# Side-chain replacements in a nanobody against a Methanobrevibacter HIRAN domain-containing protein

The target is a HIRAN domain-containing protein from Methanobrevibacter, possibly just one domain of it.

Target sequence: MDDKELYTTIVGLKNYEGNKVFKIGSIVRLVKEPDNDYDLEAIACENKYIGKTGYIANSANTVTKGTMSAGRIYDKIGDVSYCEVKFVSKDSVIAKVLSDDKIEELKKENVEDTFFNPQLD

Starting nanobody: EVKLVESGGGLVQPGGSLRLSCAASGFSISIHGMGWYRQTPGKQRDLVADILIRGKTNYGDSVKGRFTISRDNTKNTVYLQMNSLKPEDTAVYYCAALGPRRDDVAYWGQGTQVTVSS

Predicted complex (target, then binder):
């Protein structure tokens, strides 16, 4: 059902490890935080080895033009989803949300320790 | 379009009271923590008070006991009751909808001036 390309902006990098933990082509795990008492539209960004690395942007001042805010993407993804890093800047990252079919394909290809190794929960 | 519109600011004598209101449109405040910040020229915006989704409140040390934040989700409005005002409370007051972290702000209002002067 996901024939549209969905792009997001990852922000808040300075509160974690900065931009150095994002590489073009790498996979970032997206996790909704329904217990977040600050923002019910919160979608955390996670790296398998490092943990949380940012959040999906949800402000007009932080959402890069052409990408979707957390509030706009919230109902288009499951509780756990994945995106692929497409562009890395000092303070933000642009990533493409992966379809369910693509996620399943990548999980099958990465049974062993390979470049792509999303957290399999 | 998301908007936060503050009102209720103005000039008041020391010891007086003001009630600030923040009307939200374009989103429901029930899904965000909400807050008030203030800024004097040359300084960063400081947290005055916030109220989280489940009702927990936090206050800056200098206003605790004098200011009360509240929210009315049915009116999509947040309030700041300011009592026992001091000249040090003079600032531009900003309404904010919080982002996913304690110190993150998803949306800012335009601000309202509060001046406490004899």

Every structure and effect below comes from computational prediction and assessment of the binding interface, not from measurement.

## I31L+H32K

In short, I31L+H32K moves predicted binding upward. Both replacements are in the binder's CDR1. H32 only grazes target Y38 and D39, whereas K32 makes a salt bridge with D39. L31 keeps the backbone hydrogen bond and packing that I31 has with target L40, but loses contact with E41.

Lysine is longer and more reliably positive than histidine, so the salt bridge is the likelier source of the gain, though the pair doesn't isolate it. This becomes the working design.

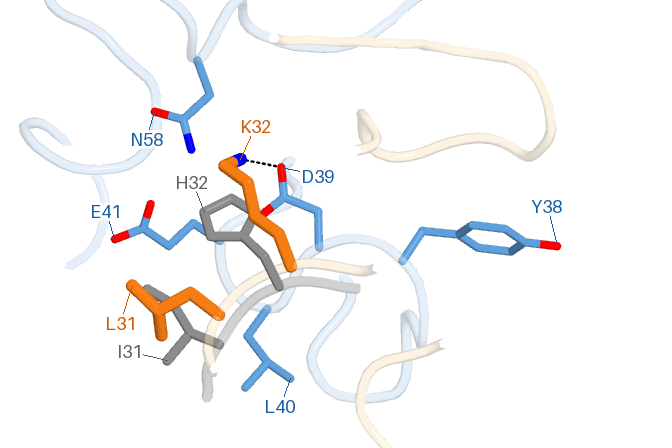
I31L+H32K beside target Y38, D39, L40, E41 and N58, with old side chains in gray, new ones in orange and target residues in blue. Dashes in these pictures mark polar contacts in a single prediction; the text follows the consensus of the predictions, so the two can differ.

## R101W

The predicted affinity with R101W trails that of the working design. In CDR3, R101 lies against target N15, Y16 and Y55 and hydrogen-bonds to Y16. Tryptophan keeps Y55 but trades the others for target V11 and G12, and binder A106 loses its backbone hydrogen bond to target S59. The rigid ring seems a poor substitute for arginine's flexible reach and polar tip, so R101 stays.

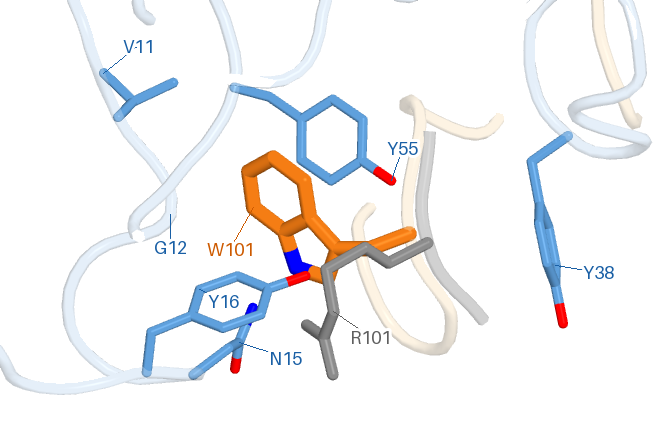
R101W with target V11, G12, N15, Y16, Y38 and Y55.

## R102Y+Y107K

Here's what R102Y+Y107K does to this binder: it sharply lowers predicted affinity. At CDR3 position 102, tyrosine rests against target Y38, as arginine does. Further along, binder Y107 leans on target S59, while K107 finds no lasting partner. Losing that aromatic surface is the visible cost, but R102Y could share the blame.

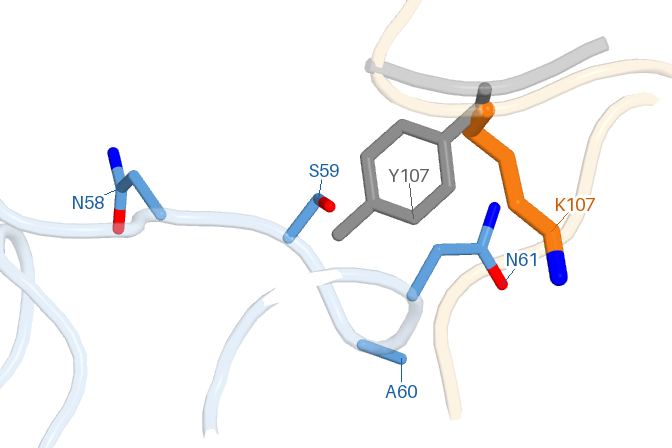
The Y107K replacement near target N58, S59, A60 and N61.

## G99E

The G99E variant is predicted to bind the target far worse. G99 in CDR3 only brushes target Y38 and D39, and with glutamate there the binder can't be placed reliably, leaving no new contacts to read. Glycine may be needed for its small size or backbone freedom, and a negative charge near target D39 could add to the trouble.

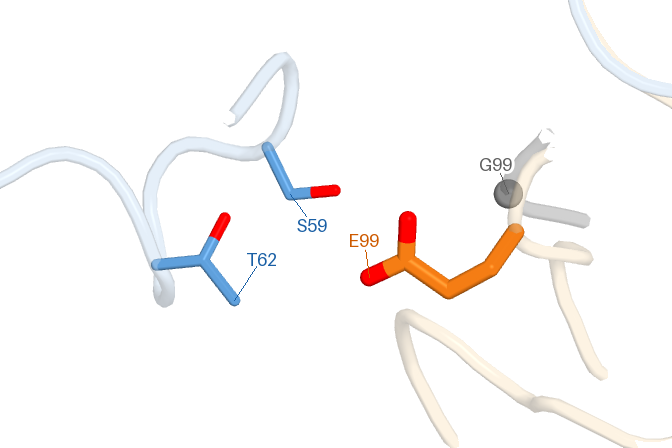
G99E, shown with target S59 and T62.

## K32Y+R101W

For K32Y+R101W, the direction of predicted binding is steeply downward. The pair removes both the lysine that bridges to target D39 and the arginine that contacts target N15, Y16 and Y55. The modelled complex is too uncertain to say where either ring goes. R101W is already unfavorable alone, and giving up the CDR1 salt bridge plausibly compounds that.

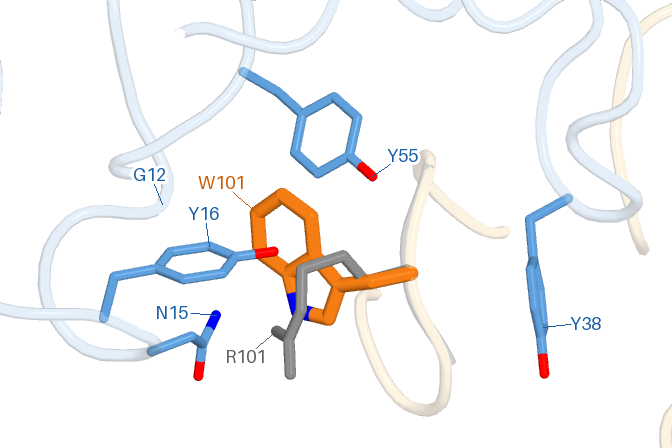
The R101W replacement among target G12, N15, Y16, Y38 and Y55.

## L52W+R101S

The computed affinity of L52W+R101S falls far short of the working design's. L52 in CDR2 sits against target D37 and Y38, while binder R101 reaches the patch around target Y16. No dependable binding arrangement emerges for the variant. Tryptophan may crowd the first site and serine may be too short for the second, but their effects can't be separated.

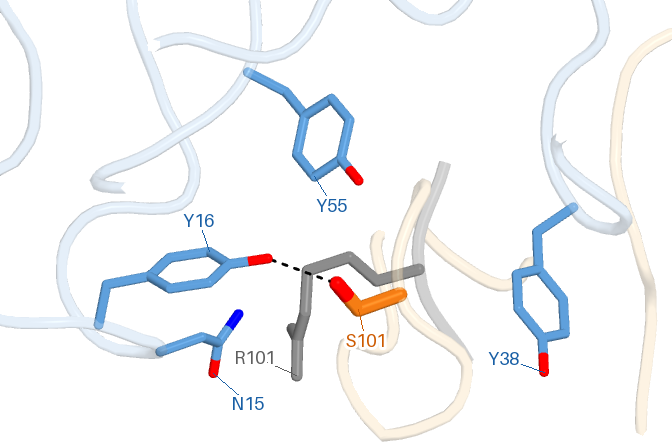
The R101S replacement with target N15, Y16, Y38 and Y55.

## K32Y+D104E

What K32Y+D104E does is cut predicted affinity heavily. Binder Y32 still touches target D39, but a neutral ring can't form lysine's salt bridge. In CDR3, D104 hardly reaches target N15, and the longer E104 hydrogen-bonds to it.

That new bond doesn't rescue the variant. My reading is that charge pairing with target D39 matters more than simple contact, although K32Y is not tested alone.

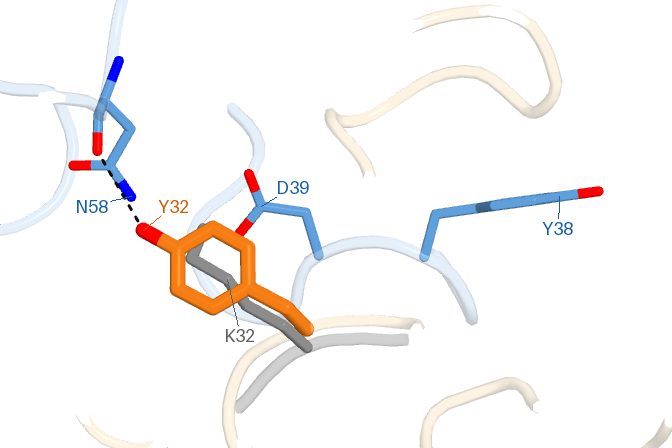
The K32Y replacement next to target Y38, D39 and N58.

## G99F

Expect the G99F variant to bind much worse. A large ring replaces the glycine that skims target Y38 and D39, and the prediction no longer settles on a trustworthy complex. Since an acidic and a hydrophobic side chain both fare badly here, limited room or backbone geometry is a better explanation than charge alone.

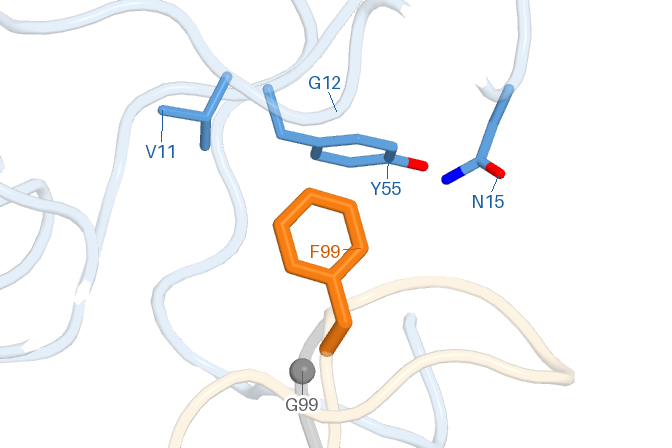
G99F, shown with target V11, G12, N15 and Y55.

## L52E+R54S

In short, L52E+R54S sends predicted binding downward. In the working design, CDR2's R54 forms a salt bridge and a backbone hydrogen bond with target D37, and also bonds to the backbone of D35. S54 holds no stable contact. Binder E52 still lies against target D37 and Y38, but puts its negative charge close to D37.

Elsewhere, binder I53 loses a hydrogen bond to target D37, binder D50 gains one to target Y38, and binder P100 picks up target D39 and A42. Those gains apparently can't offset removing a positive charge and adding a negative one beside an acidic loop.

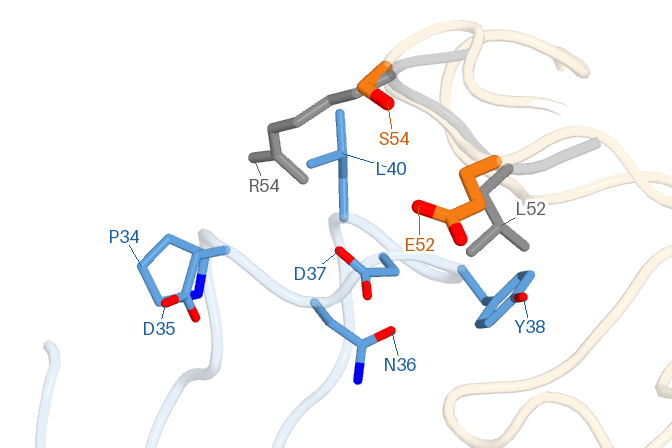
L52E+R54S along target P34, D35, N36, D37, Y38 and L40.

## S30M

The predicted affinity with S30M roughly equals that of the working design. Serine and methionine at this CDR1 position both make only glancing contact with target L40, so the extra hydrophobic length seems to find nothing to bury against. The working design keeps S30.

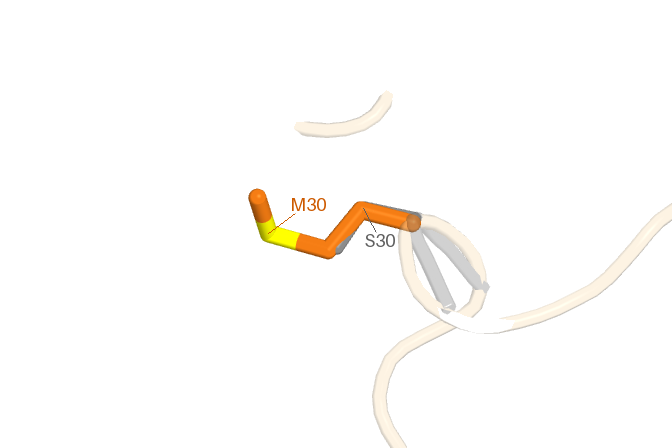
S30M, with no target residue near enough to be drawn.

## P100D+D104G

Here's the effect of P100D+D104G: predicted affinity drops a long way. Binder P100 rests on target Y55 and makes a backbone hydrogen bond to N36, while binder D104 is only marginally in touch with target N15. The variant's placement is too doubtful for assigning contacts. Removing a proline and adding a glycine could both loosen CDR3, and D100 would bring a charge to a site that suits a nonpolar ring.

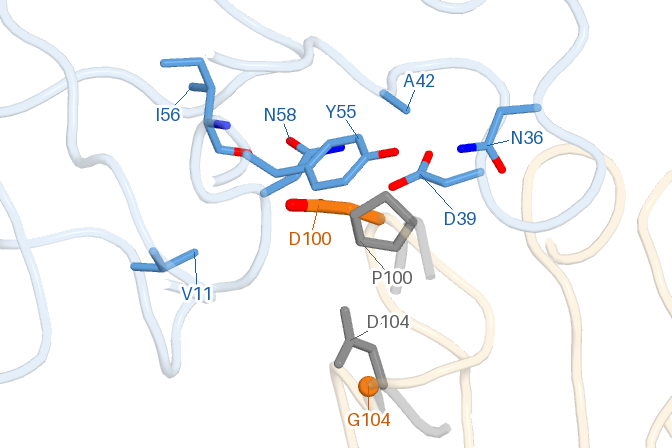
P100D+D104G laid onto the earlier design's pose, with target V11, N36, D39, A42, Y55, I56 and N58.

## R101S+A106T

The R101S+A106T variant binds worse, going by the prediction. S101 just grazes target Y16 and Y38, giving up arginine's packing and its hydrogen bond to Y16. Also in CDR3, T106 sits against target S59 but lacks the backbone hydrogen bond that A106 makes there. Either loss could account for the decline.

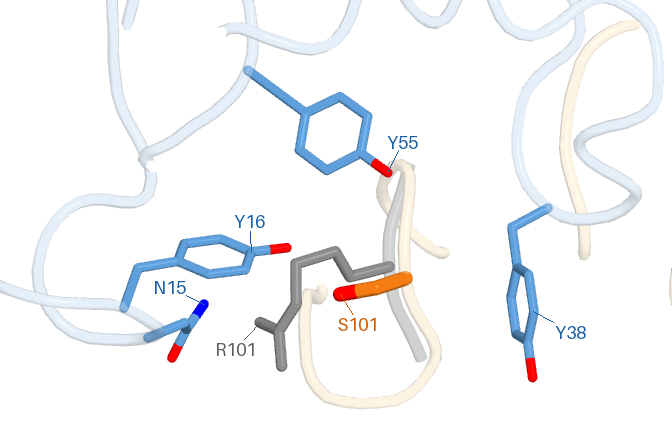
The R101S replacement beside target N15, Y16, Y38 and Y55.

## L31H+G99A

For L31H+G99A, modelled binding heads sharply downward. Binder H31 keeps the backbone hydrogen bond with target L40 but loses leucine's hydrophobic packing there. Binder A99 only brushes target Y38, yet other CDR3 contacts shift: P100 gains target D39, R101 loses target Y55, and A106 loses its bond to target S59.

This suggests that even a methyl group at position 99 disturbs the loop, though the lost CDR1 packing may matter too.

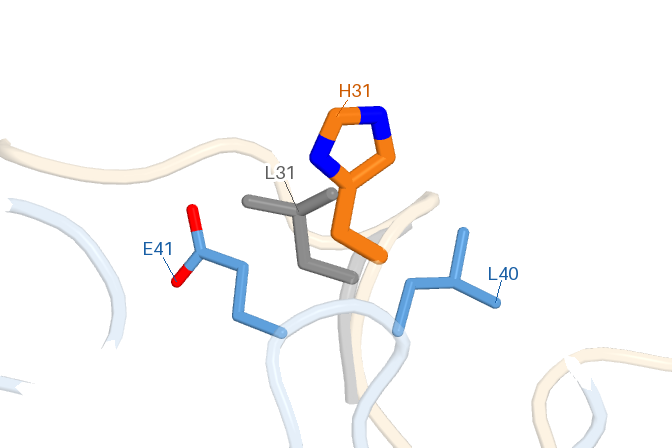
The L31H replacement with target L40 and E41.

## I53G

The affinity predicted for I53G lags far behind that of the working design. I53 in CDR2 lies across target D37, Y38, D39 and L40, and its backbone hydrogen-bonds to D37. With glycine, no convincing bound arrangement is found. Glycine could in principle make the same backbone bonds, so the branched side chain probably supplies both buried surface and the stiffness that keeps them aligned.

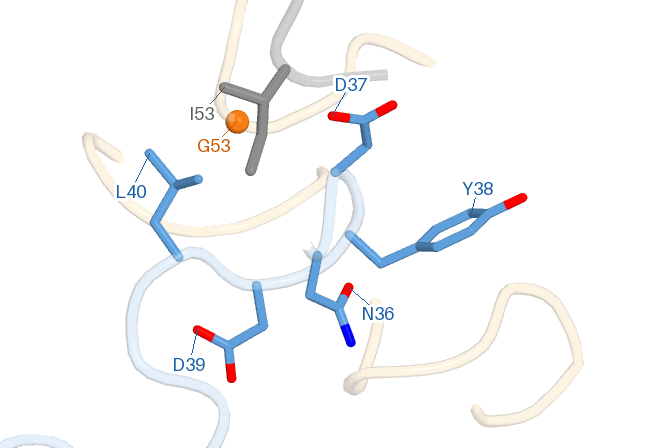
I53G against target N36, D37, Y38, D39 and L40.

## A106D

Here's what A106D does to this binder: it raises predicted affinity. D106 keeps the backbone hydrogen bond to target S59 and adds packing against N58, while binder P100 gains contact with target A42.

The new carboxylate also sits near target D39, which ought to be unfavorable. The closer fit presumably outweighs that repulsion, though the contacts don't fully explain the result. A106D joins I31L+H32K in the working design.

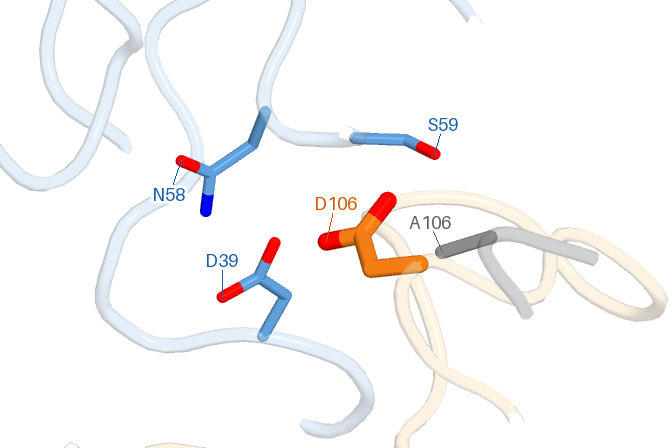
A106D near target D39, N58 and S59.

## L31I+R102P

The L31I+R102P variant is expected to bind the target better. Binder position 31 returns to isoleucine with no change in contacts: in this background, both isomers touch target L40 and E41 and bond to the L40 backbone. P102 stays against target Y38 but gives up the hydrogen bond R102 makes to it, and binder R54 loses one to the backbone of target P34.

The contacts alone don't account for a gain. Proline may hold CDR3 in its bound shape, but neither replacement is isolated. Both go into the working design.

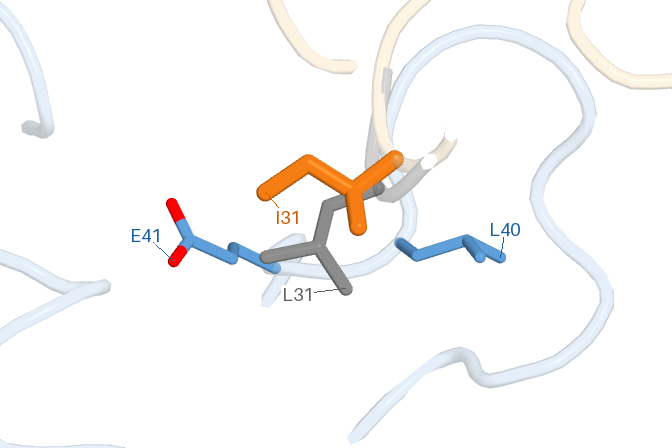
The L31I replacement beside target L40 and E41.

## R101W alongside P102 and D106

In short, R101W in this background takes predicted binding steeply downward. W101 contacts target G12 and Y55, abandoning arginine's packing with N15 and Y16 and its hydrogen bond to Y16. Those same contacts disappear in the earlier single R101W variant, which supports the idea that this patch prefers a long hydrogen-bond donor with some flexibility. R101 stays.

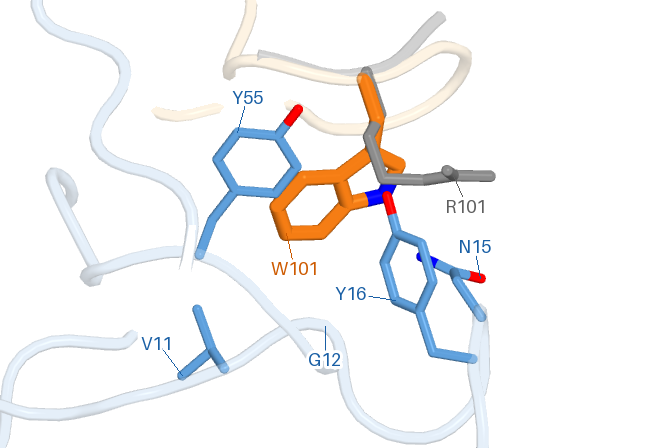
R101W with target V11, G12, N15, Y16 and Y55.

## The resulting design

The best design overall is the one produced by L31I+R102P. Because position 31 has reverted, it differs from the start by H32K+R102P+A106D. It is predicted to bind far better than the starting nanobody, and its interface is modelled with confidence.

Final sequence: EVKLVESGGGLVQPGGSLRLSCAASGFSISIKGMGWYRQTPGKQRDLVADILIRGKTNYGDSVKGRFTISRDNTKNTVYLQMNSLKPEDTAVYYCAALGPRPDDVDYWGQGTQVTVSS

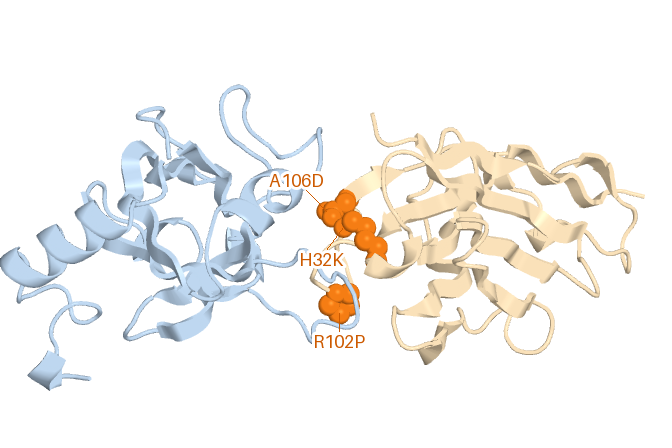
The whole final complex, with the target in pale blue, the binder in pale orange and the H32K, R102P and A106D side chains as orange spheres.

## What this target wants from a binder

The predictions favor a binder that grips the target's acidic loop from D37 to E41 with backbone hydrogen bonds, nonpolar packing and positive charge. Binder I31, G33 and I53 pair with the backbone of target L40, Y38 and D37, respectively. Aliphatic side chains suit binder positions 31, 52 and 53, and binder L98 and P102 help cover target Y38. Binder K32 and R54 supply salt bridges to target D39 and D37.

In CDR3, the predictions favor glycine at 99, proline at 100 against target A42 and Y55, and arginine at 101 reaching target N15, Y16 and Y55. Binder D106 engages target N58 and S59, and binder Y107 bonds to the N58 backbone. The preferences at 53, 99, 101 and 106 rest on single replacements, while the rest come from pairs or from contacts alone and are less certain.

The predictions argue against adding a side chain at binder position 99, stripping the one at 53, or putting tryptophan at 101. Variants that shorten R101, give up either salt bridge, or replace P100 or Y107 also fare worse, and methionine at 30 offers no clear gain. Judge negative charge site by site: variants with a new acid at 52, 99 or 100 lose predicted affinity, yet aspartate at 106 improves it despite lying near target D39.